# Editing a nanobody against a bacterial DUF86 domain-containing protein

The target, a bacterial DUF86 domain-containing protein: MSIRHDRDLLEDIISSIEKIESYCEELNYSEFLNDSKTQDAIIRNKEIIGEAVSRVSIELKDNHPEIPWNNIKGTRNRLIHDYSGVNLDILWNIVKDDLPDLYLKITKIK

The starting nanobody, numbered sequentially along its chain: EVQLVESGGGVVQPGGSLRLSCVASRITDIIPMAAWYRQTPGNQRDWLATIYLRGLRRYADSVKGRFTVSRDNAKNTVYLQMNSLRPEDTALYYCRDRVTDYWGQGTLVTVSS

This is the structural model for those sequences.
């Protein structure tokens, strides 16, 4: 996979994080729990992030061990269950903690 | 320690305009999620606007159409253009990096005749 293809994937990750953070601008946890439209929008963009992460080259991932590549992919599976709703507490923690951290690290990749 | 430095505050007549600036004082790094807030005495800080690295922008309803947030990445600077200013816009204005949670010390805007 070429370095240019990885750059496009990183840009997709950055864009999707920005969308999620913009949807949650000034939103508290109680408001989030009652806003199913915003929840769905966050989940969709989180799936886009997970897909882009899965396609990033092994070479880039090896050069950036500070980024938790496998955790980012794995969180999709923990969110969705066949007979249960989305775990909103996990989704909220992804938005508030994991995504800002990933964003900071991804934006530093040259 | 990184500090954000706001500038451009001052006294202006109603209907006037000001442009505020925000820059990281010790680092040439970009402010990836720059947000503007304002605070009047005895109140919590009110969110006004956020600009993201890729140019997405969000505004509070109270300032939509009058305030514009922008960025100049070559200067590592974020701006808040404030037009049609009203006395109720008088406040201490803060810049915040939403990613690192650093805040500036604020710049005072006074709108009075």
């Amino acid at each position: 996979m070429s370095i240019r293809h990885d750059r496009d994937l990183l840009e997709d990750i950055i864009s999707s994080i920005e969308k999620i953070e913009s949807y949650c601008e000034e939103l508290n946890y109680s408001e989030f729990l009652n806003d199913s439209k915003t929840q769905d929008a966050i989940i969709r963009n989180k799936e886009i992030i997970g897909e882009a992460v899965s396609r990033v080259s092994i070479e880039l991932k090896d050069n950036h061990p500070e980024i938790p590549w496998n955790n980012i992919k794995g969180t999709r599976n923990r969110l969705i269950h066949d007979y249960s709703g989305v775990n909103l507490d996990i989704l909220w923690n992804i938005v508030k903690d994991d995504l800002p951290d990933l964003y900071l690290k991804i934006t530093k990749i040259k | 320690e990184v500090q954000l430095v706001e500038s451009g505050g001052g006294v202006v007549q109603p209907g006037g305009s000001l442009r505020l600036s925000c820059v990281a004082s010790r680092i040439t790094d970009i402010i990836p999620m720059a947000a503007w807030y304002r605070q009047t005495p005895g109140n919590q800080r009110d969110w006004l606007a956020t600009i993201y690295l890729r140019g997405l922008r969000r505004y509070a309803d109270s300032v939509k159409g009058r305030f514009t947030v922008s960025r100049d990445n070559a200067k590592n600077t974020v701006y808040l253009q404030m037009n049609s200013l009203r006395p109720e816009d008088t406040a201490l204005y803060y810049c915040r990096d939403r990613v690192t949670d650093y805040w500036g010390q604020g710049t005072l805007v006074t709108v009075s005749s």

Every structure and binding effect described here is a computational prediction, not a measurement.

1. The first mutant had glycine in place of Tyr52 and threonine in place of Arg58, both in CDR2. It ranked far worse than the reference, the best design so far and at this point the starting nanobody. Tyr52 had rested against the target's Glu18, Glu21 and Ser22, hydrogen bonding to Glu25 and the Ser22 backbone. Arg58 had also held Ser22. No reliable pose emerged, plausibly because so much side chain had gone from one patch.

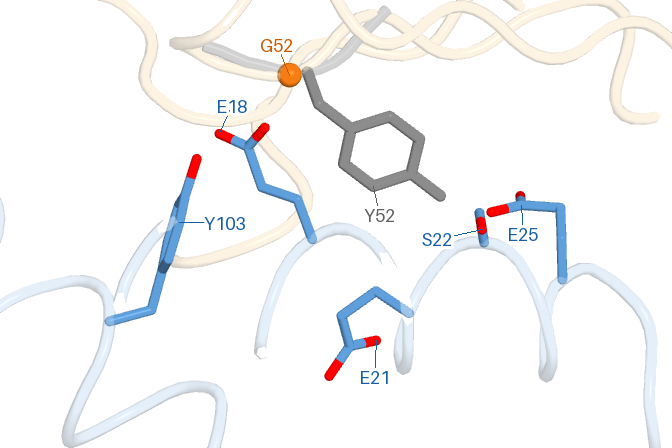
Glycine in place of Tyr52 near target Glu18, Glu21, Ser22 and Glu25, with the old side chain gray, the new residue orange and the target's residues blue. The close-ups each come from a single predicted structure, whose polar contacts are dashed; some don't hold up in repeat predictions, and the text doesn't count them.

2. With tyrosine in place of both Leu53 and Leu56 in CDR2, the modelled interaction got weaker. Position 53 still lay against the target's Thr107, but its backbone hydrogen bond moved from Glu18 to Tyr103. Tyr56 only grazed Glu18, so the larger rings apparently added little to offset that shift.

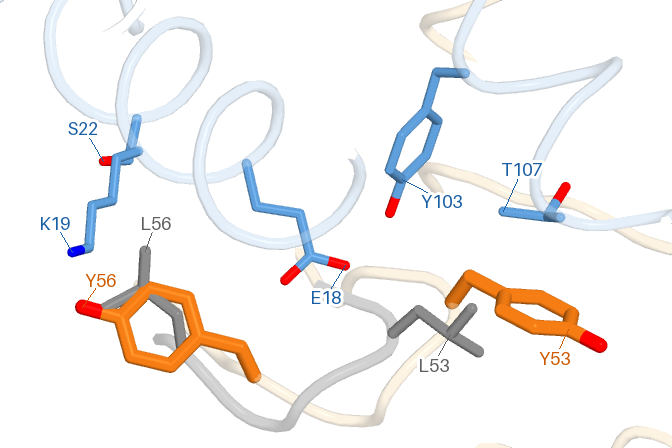
Tyrosines in place of Leu53 and Leu56, with target Glu18, Lys19, Ser22, Tyr103 and Thr107.

3. Histidine in place of Tyr52, with isoleucine in place of Val99 in CDR3, came out far behind in the prediction. Val99 had sat against the target's Tyr103 and Leu104, and the mutant could not be placed with confidence. Histidine may be too short to cover tyrosine's patch, or isoleucine may have crowded its site.

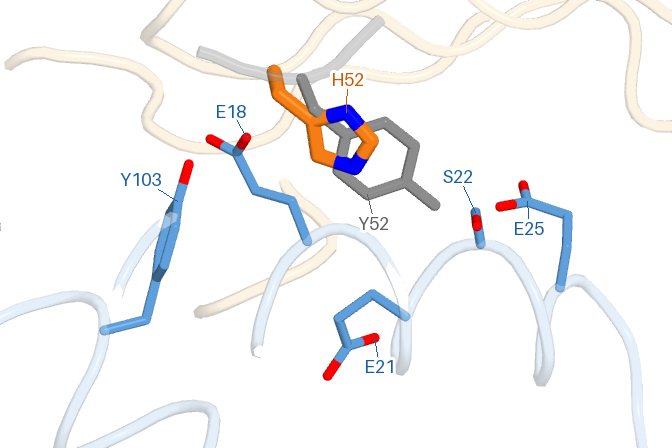
Histidine in place of Tyr52, with target Glu18, Glu21, Ser22 and Glu25.

4. Phenylalanine in place of Tyr52 and methionine in place of Leu53 ranked about level with the reference, which stayed. Phe52 gave up tyrosine's hydrogen bonds but still covered the target's Glu18, Glu21 and Ser22. Met53 kept leucine's contacts and added a backbone hydrogen bond to Tyr103, while the binder's Leu56 settled against Glu18. The ring may matter more than its hydroxyl, though those gains could have masked a cost.

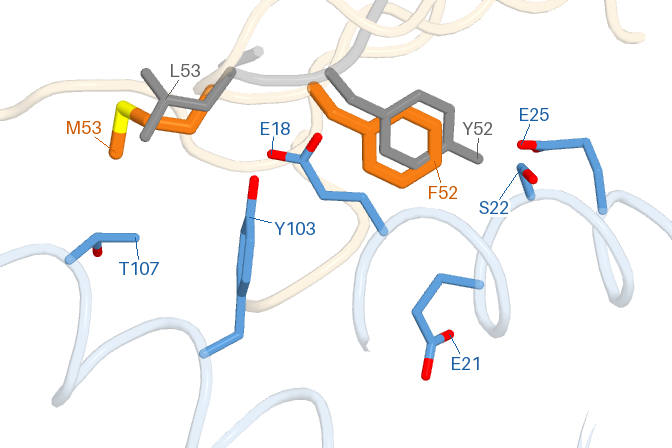
Phenylalanine in place of Tyr52 and methionine in place of Leu53, with target Glu18, Glu21, Ser22, Tyr103 and Thr107.

5. Asparagine in place of both Tyr52 and Arg58 was predicted to destabilize the complex severely. No dependable binding geometry was found. Asparagine can form hydrogen bonds, but it probably lacked the reach and surface that the original residues had offered the target's Ser22 and its neighbours.

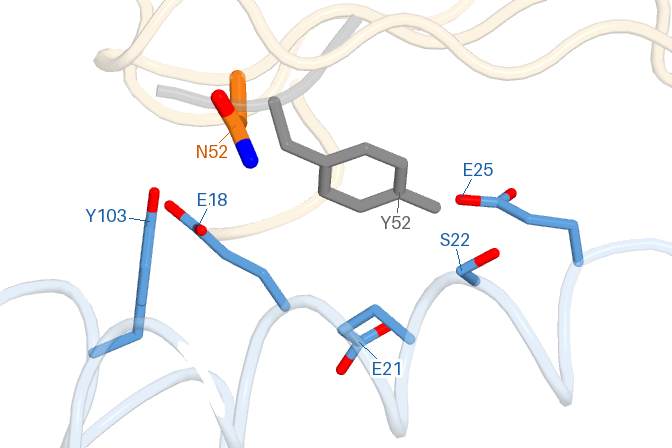
Asparagine in place of Tyr52, with target Glu18, Glu21, Ser22 and Glu25.

6. Arginine in place of Tyr52, plus lysine in place of Arg98 in CDR3, left the prediction essentially unchanged, and neither edit was kept. Arg52 lay along the target's Glu18 and Ser22 and formed salt bridges with Glu21 and Glu25. Lys98 kept arginine's bridge to Glu25 and also reached Glu21. The binder's Arg58 paired with Glu25 too, while framework Trp47 lost its hydrogen bond there. A long, positive side chain seemed a workable substitute for the ring on this acidic surface.

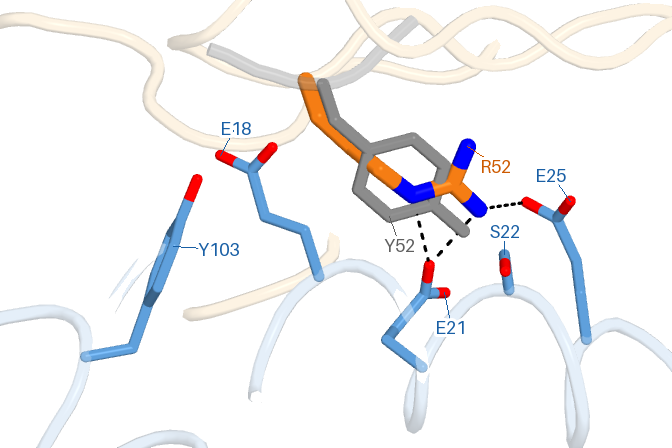
Arginine in place of Tyr52, with target Glu18, Glu21, Ser22 and Glu25.

7. A mutant with valine in place of Met33 in CDR1 and histidine in place of Arg98 ranked much worse. Its pose was uncertain. Met33 had spanned the target's Glu21 and Tyr103, a stretch that short, branched valine is unlikely to cover. Histidine, usually neutral, would also be a poor replacement in the salt bridge to Glu25. Either loss could have been responsible.

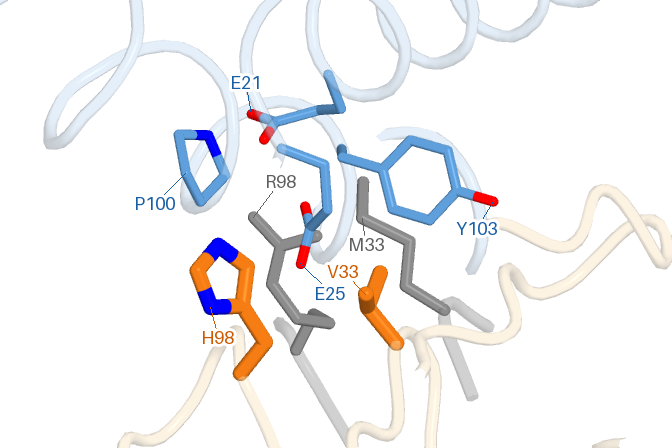
Valine in place of Met33 and histidine in place of Arg98, with target Glu21, Glu25, Pro100 and Tyr103.

8. Alanine in place of Tyr52 and asparagine in place of Leu53 were together expected to hurt badly. The prediction settled on no clear pose. Alanine likely left most of the target's Glu18, Glu21 and Ser22 patch uncovered, and asparagine brought a polar group to where leucine had touched Thr107.

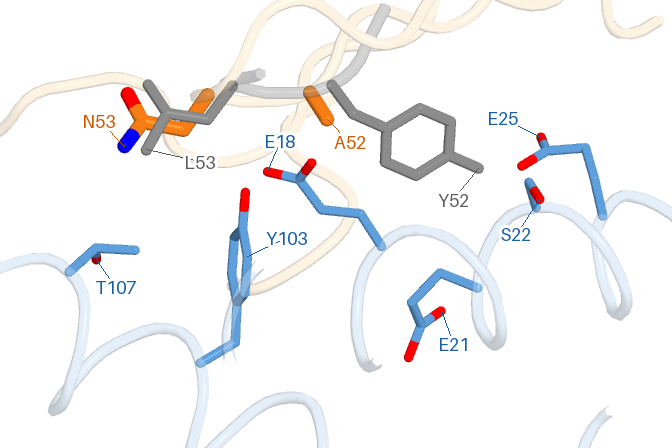
Alanine in place of Tyr52 and asparagine in place of Leu53, with target Glu18, Glu21, Ser22, Glu25 and Thr107.

9. Leucine in place of Tyr52, with methionine in place of Leu56, ranked worse. Both new residues leaned on the target's Glu18, but position 52 no longer reached Glu21, Ser22 or Glu25. Despite some new packing elsewhere, backbone hydrogen bonds disappeared from the binder's Leu53 and Arg54 to Glu18, and from its Pro32 to Tyr103. Greasy bulk without tyrosine's reach apparently seated the loops less well.

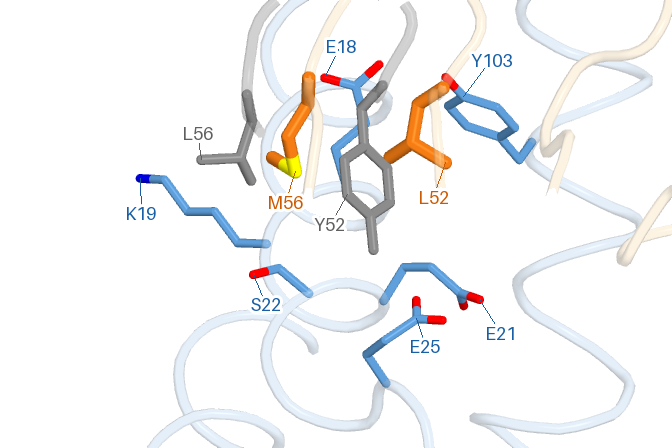
Leucine in place of Tyr52 and methionine in place of Leu56, with target Glu18, Lys19, Glu21, Ser22 and Glu25.

10. Threonine in place of Arg54 in CDR2 and alanine in place of Val99 came out ahead in the prediction, and this mutant became the reference. Thr54 surrendered arginine's salt bridge to the target's Glu11 and its contact with Ile14, but gripped Glu18 through its side chain as well as its backbone. The binder's Leu56 also closed onto Glu18. Ala99 only brushed Tyr103. A snugger fit at Glu18 may have outweighed the losses, though the edits were not tested separately.

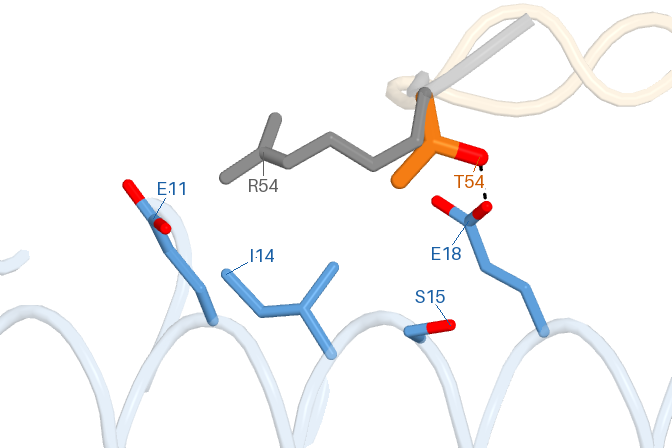
Threonine in place of Arg54, with target Glu11, Ile14, Ser15 and Glu18.

11. The modelled interaction got stronger with serine in place of Arg58 and lysine in place of Arg98, and both edits were carried forward. Ser58 let go of the target's Ser22 and only skimmed Glu25. Arg98 had bridged Glu21 and Glu25 in the reference, whereas Lys98 held Glu25 alone. These thinner contacts do not explain the gain. Still, Arg58 was evidently dispensable here, which points toward the loss of Tyr52 as the main trouble in mutants 1 and 5.

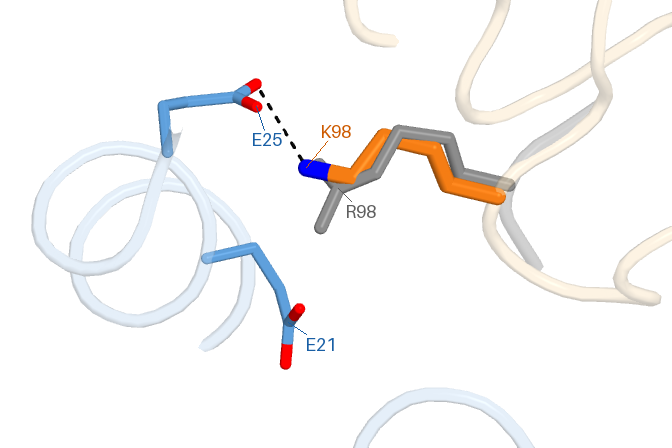
Lysine in place of Arg98, with target Glu21 and Glu25.

12. Arginine in place of Thr100 and asparagine in place of Asp101, both in CDR3, made no clear difference to the ranking, so the reference stood. Arg100 touched the target's Leu104 as threonine had, but brought its positive charge near Lys108. Position 101 made no lasting contact before or after. Extra positive charge seemed to offer nothing away from the glutamates.

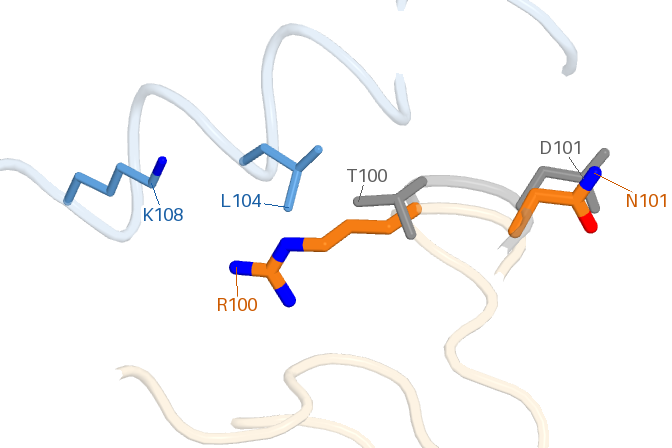
Arginine in place of Thr100 and asparagine in place of Asp101, with target Leu104 and Lys108.

13. Glutamate in place of Thr54 and phenylalanine in place of Ala99 fell far behind in the prediction. Glu54 reached the target's Ile14 but lost the side-chain hydrogen bond to Glu18, setting one acid beside another. Phe99 pressed against Tyr103 and Leu104, yet the binder's Pro32 and Leu53 lost backbone hydrogen bonds to Tyr103, and its Thr100 left Leu104. Charge repulsion, crowding or both may have been at work.

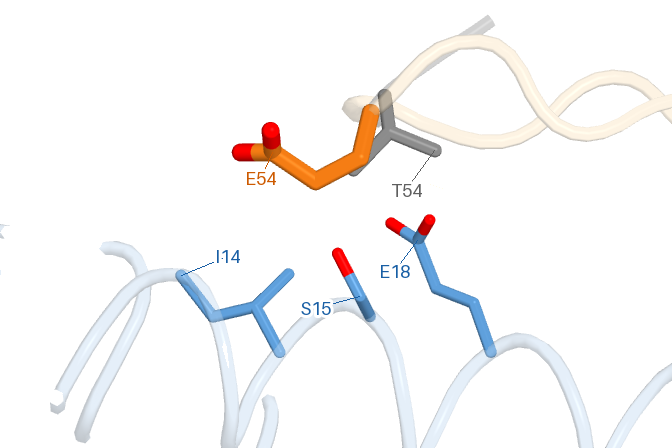
Glutamate in place of Thr54, with target Ile14, Ser15 and Glu18.

14. Isoleucine in place of Thr28 and leucine in place of Pro32, both in CDR1, were predicted to stabilize the complex, giving a new reference. Leu32 lacked proline's backbone hydrogen bond to the target's Tyr103 but packed against both Tyr103 and Thr107. The binder's Ala99 drew closer to Tyr103 and its Leu56 to Lys19, while Leu53 lost its bond to Tyr103 and Thr100 left Leu104. Position 28 had no steady contact either way, so leucine's broader nonpolar coverage is the likelier cause, though unproven.

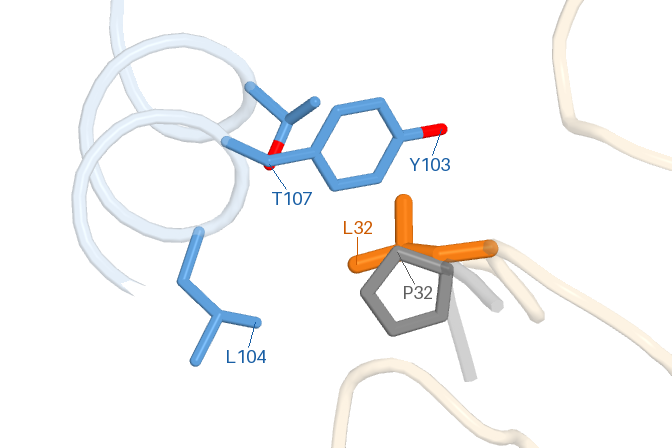
Leucine in place of Pro32, with target Tyr103, Leu104 and Thr107.

15. Aspartate in place of Tyr52, combined with isoleucine in place of Thr54, ranked far worse. No trustworthy pose resulted. Aspartate would put a short, negative side chain among the target's Glu18, Glu21 and Glu25. Isoleucine branches as threonine does but has no hydroxyl to offer Glu18.

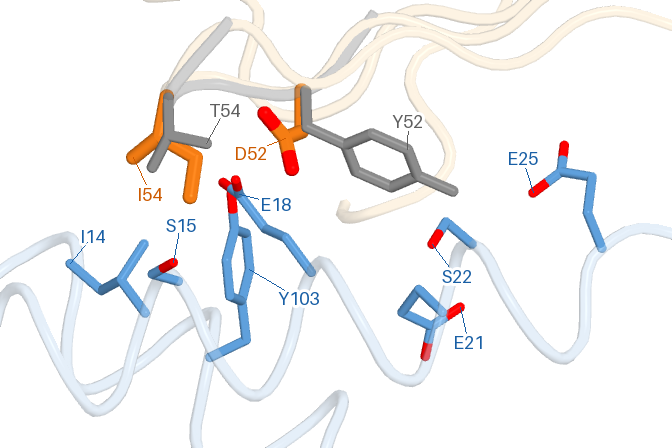
Aspartate in place of Tyr52 and isoleucine in place of Thr54, overlaid on the reference's pose, with target Glu18, Glu21, Ser22 and Glu25.

16. With tryptophan in place of Thr54 and tyrosine in place of Lys98, the modelled interaction got much weaker. The nanobody's placement was unresolved. Tryptophan probably could not reproduce threonine's compact hydrogen bonding to the target's Glu18, and uncharged tyrosine cannot form lysine's salt bridge to Glu25.

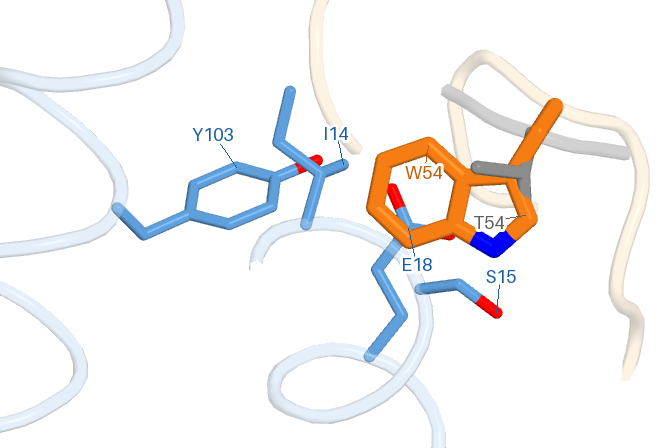
Tryptophan in place of Thr54, overlaid on the reference's pose, with target Ile14, Ser15, Glu18 and Tyr103.

17. Tyrosine in place of Leu32 and serine in place of Tyr52 were expected to hurt considerably. Tyr32 added the target's Leu104 to the Tyr103 and Thr107 that leucine had covered, and the binder's Met33 gained contact with Glu18. Ser52 hydrogen bonded to Glu18 but abandoned Glu21, Ser22 and Glu25. Given the other small residues tried at 52, that retreat was the likelier cost.

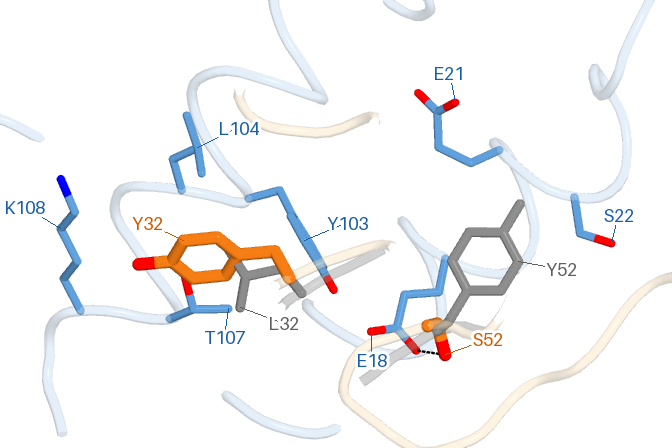
Tyrosine in place of Leu32 and serine in place of Tyr52, with target Glu18, Glu21, Ser22, Tyr103, Leu104 and Thr107.

18. Alanine in place of Tyr52 and threonine in place of Leu53 came out a long way behind in the prediction. Ala52 touched only the target's Glu18. Thr53 added a side-chain hydrogen bond to that same glutamate, and the binder's Thr54 picked up Ser15, but its Leu32 slipped off Thr107. More bonding to Glu18 apparently could not replace tyrosine's span along the helix.

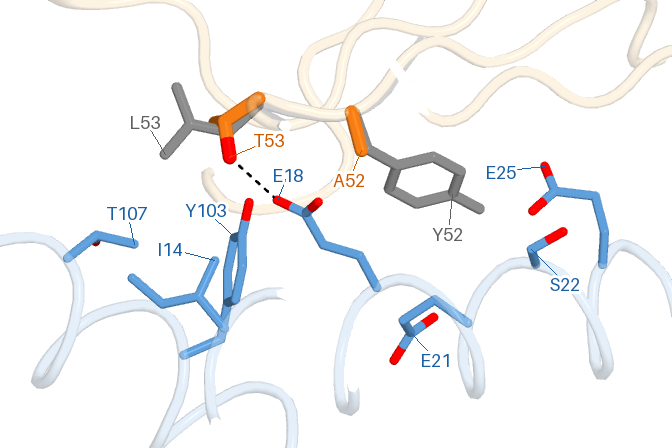
Alanine in place of Tyr52 and threonine in place of Leu53, with target Glu18, Glu21, Ser22, Glu25 and Thr107.

19. Leucine in place of both Met33 and Lys98 was predicted to destabilize the complex greatly. There was no convincing pose to inspect. Branched leucine may fit less well than flexible methionine against the target's Glu21 and Tyr103, and at 98 it removed the charge that had paired with Glu25. As in mutant 7, the two effects could not be separated.

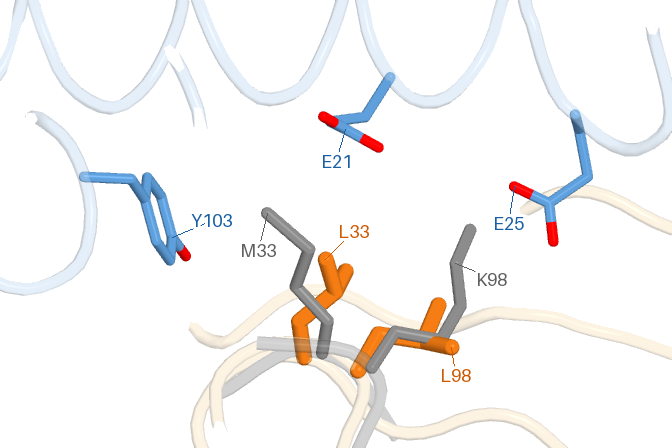
Leucine in place of Met33 and Lys98, overlaid on the reference's pose, with target Glu21, Glu25 and Tyr103.

Mutant 14 was the best design overall, ranking far better than the start and giving a confidently predicted interface. It carried Ile28, Leu32, Thr54, Ser58, Lys98 and Ala99.

Its sequence: EVQLVESGGGVVQPGGSLRLSCVASRIIDIILMAAWYRQTPGNQRDWLATIYLTGLRSYADSVKGRFTVSRDNAKNTVYLQMNSLRPEDTALYYCRDKATDYWGQGTLVTVSS

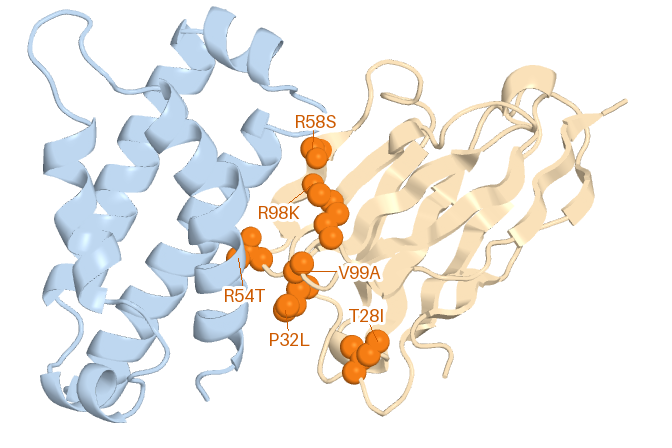
The whole final complex, with the target pale blue, the binder pale orange and the side chains that differ from the start as orange spheres.

The predictions favor a binder that covers the target's acidic stretch from Glu18 to Glu26 together with the neighbouring helix around Tyr103. On the acidic side, binder position 52 needs a large side chain with reach: tyrosine, or phenylalanine or arginine, which held level alongside their partner edits. Glu18 suits backbone hydrogen bonds from positions 53 and 54, a small hydroxyl side chain at 54 and leucine packing from 56. Glu25 suits lysine or arginine at 98, supported by hydrogen bonds from Trp47 and Thr50. Around Tyr103, the favored residues are nonpolar: leucine at 32, methionine at 33 and a small alanine at 99.

The predictions argue against shortening position 52, putting acids at 52 or 54, removing the charge at 98, swapping Met33 for a branched residue or enlarging position 99. Because every mutant paired two edits, the repeated pattern at position 52 is the firmest of these lessons.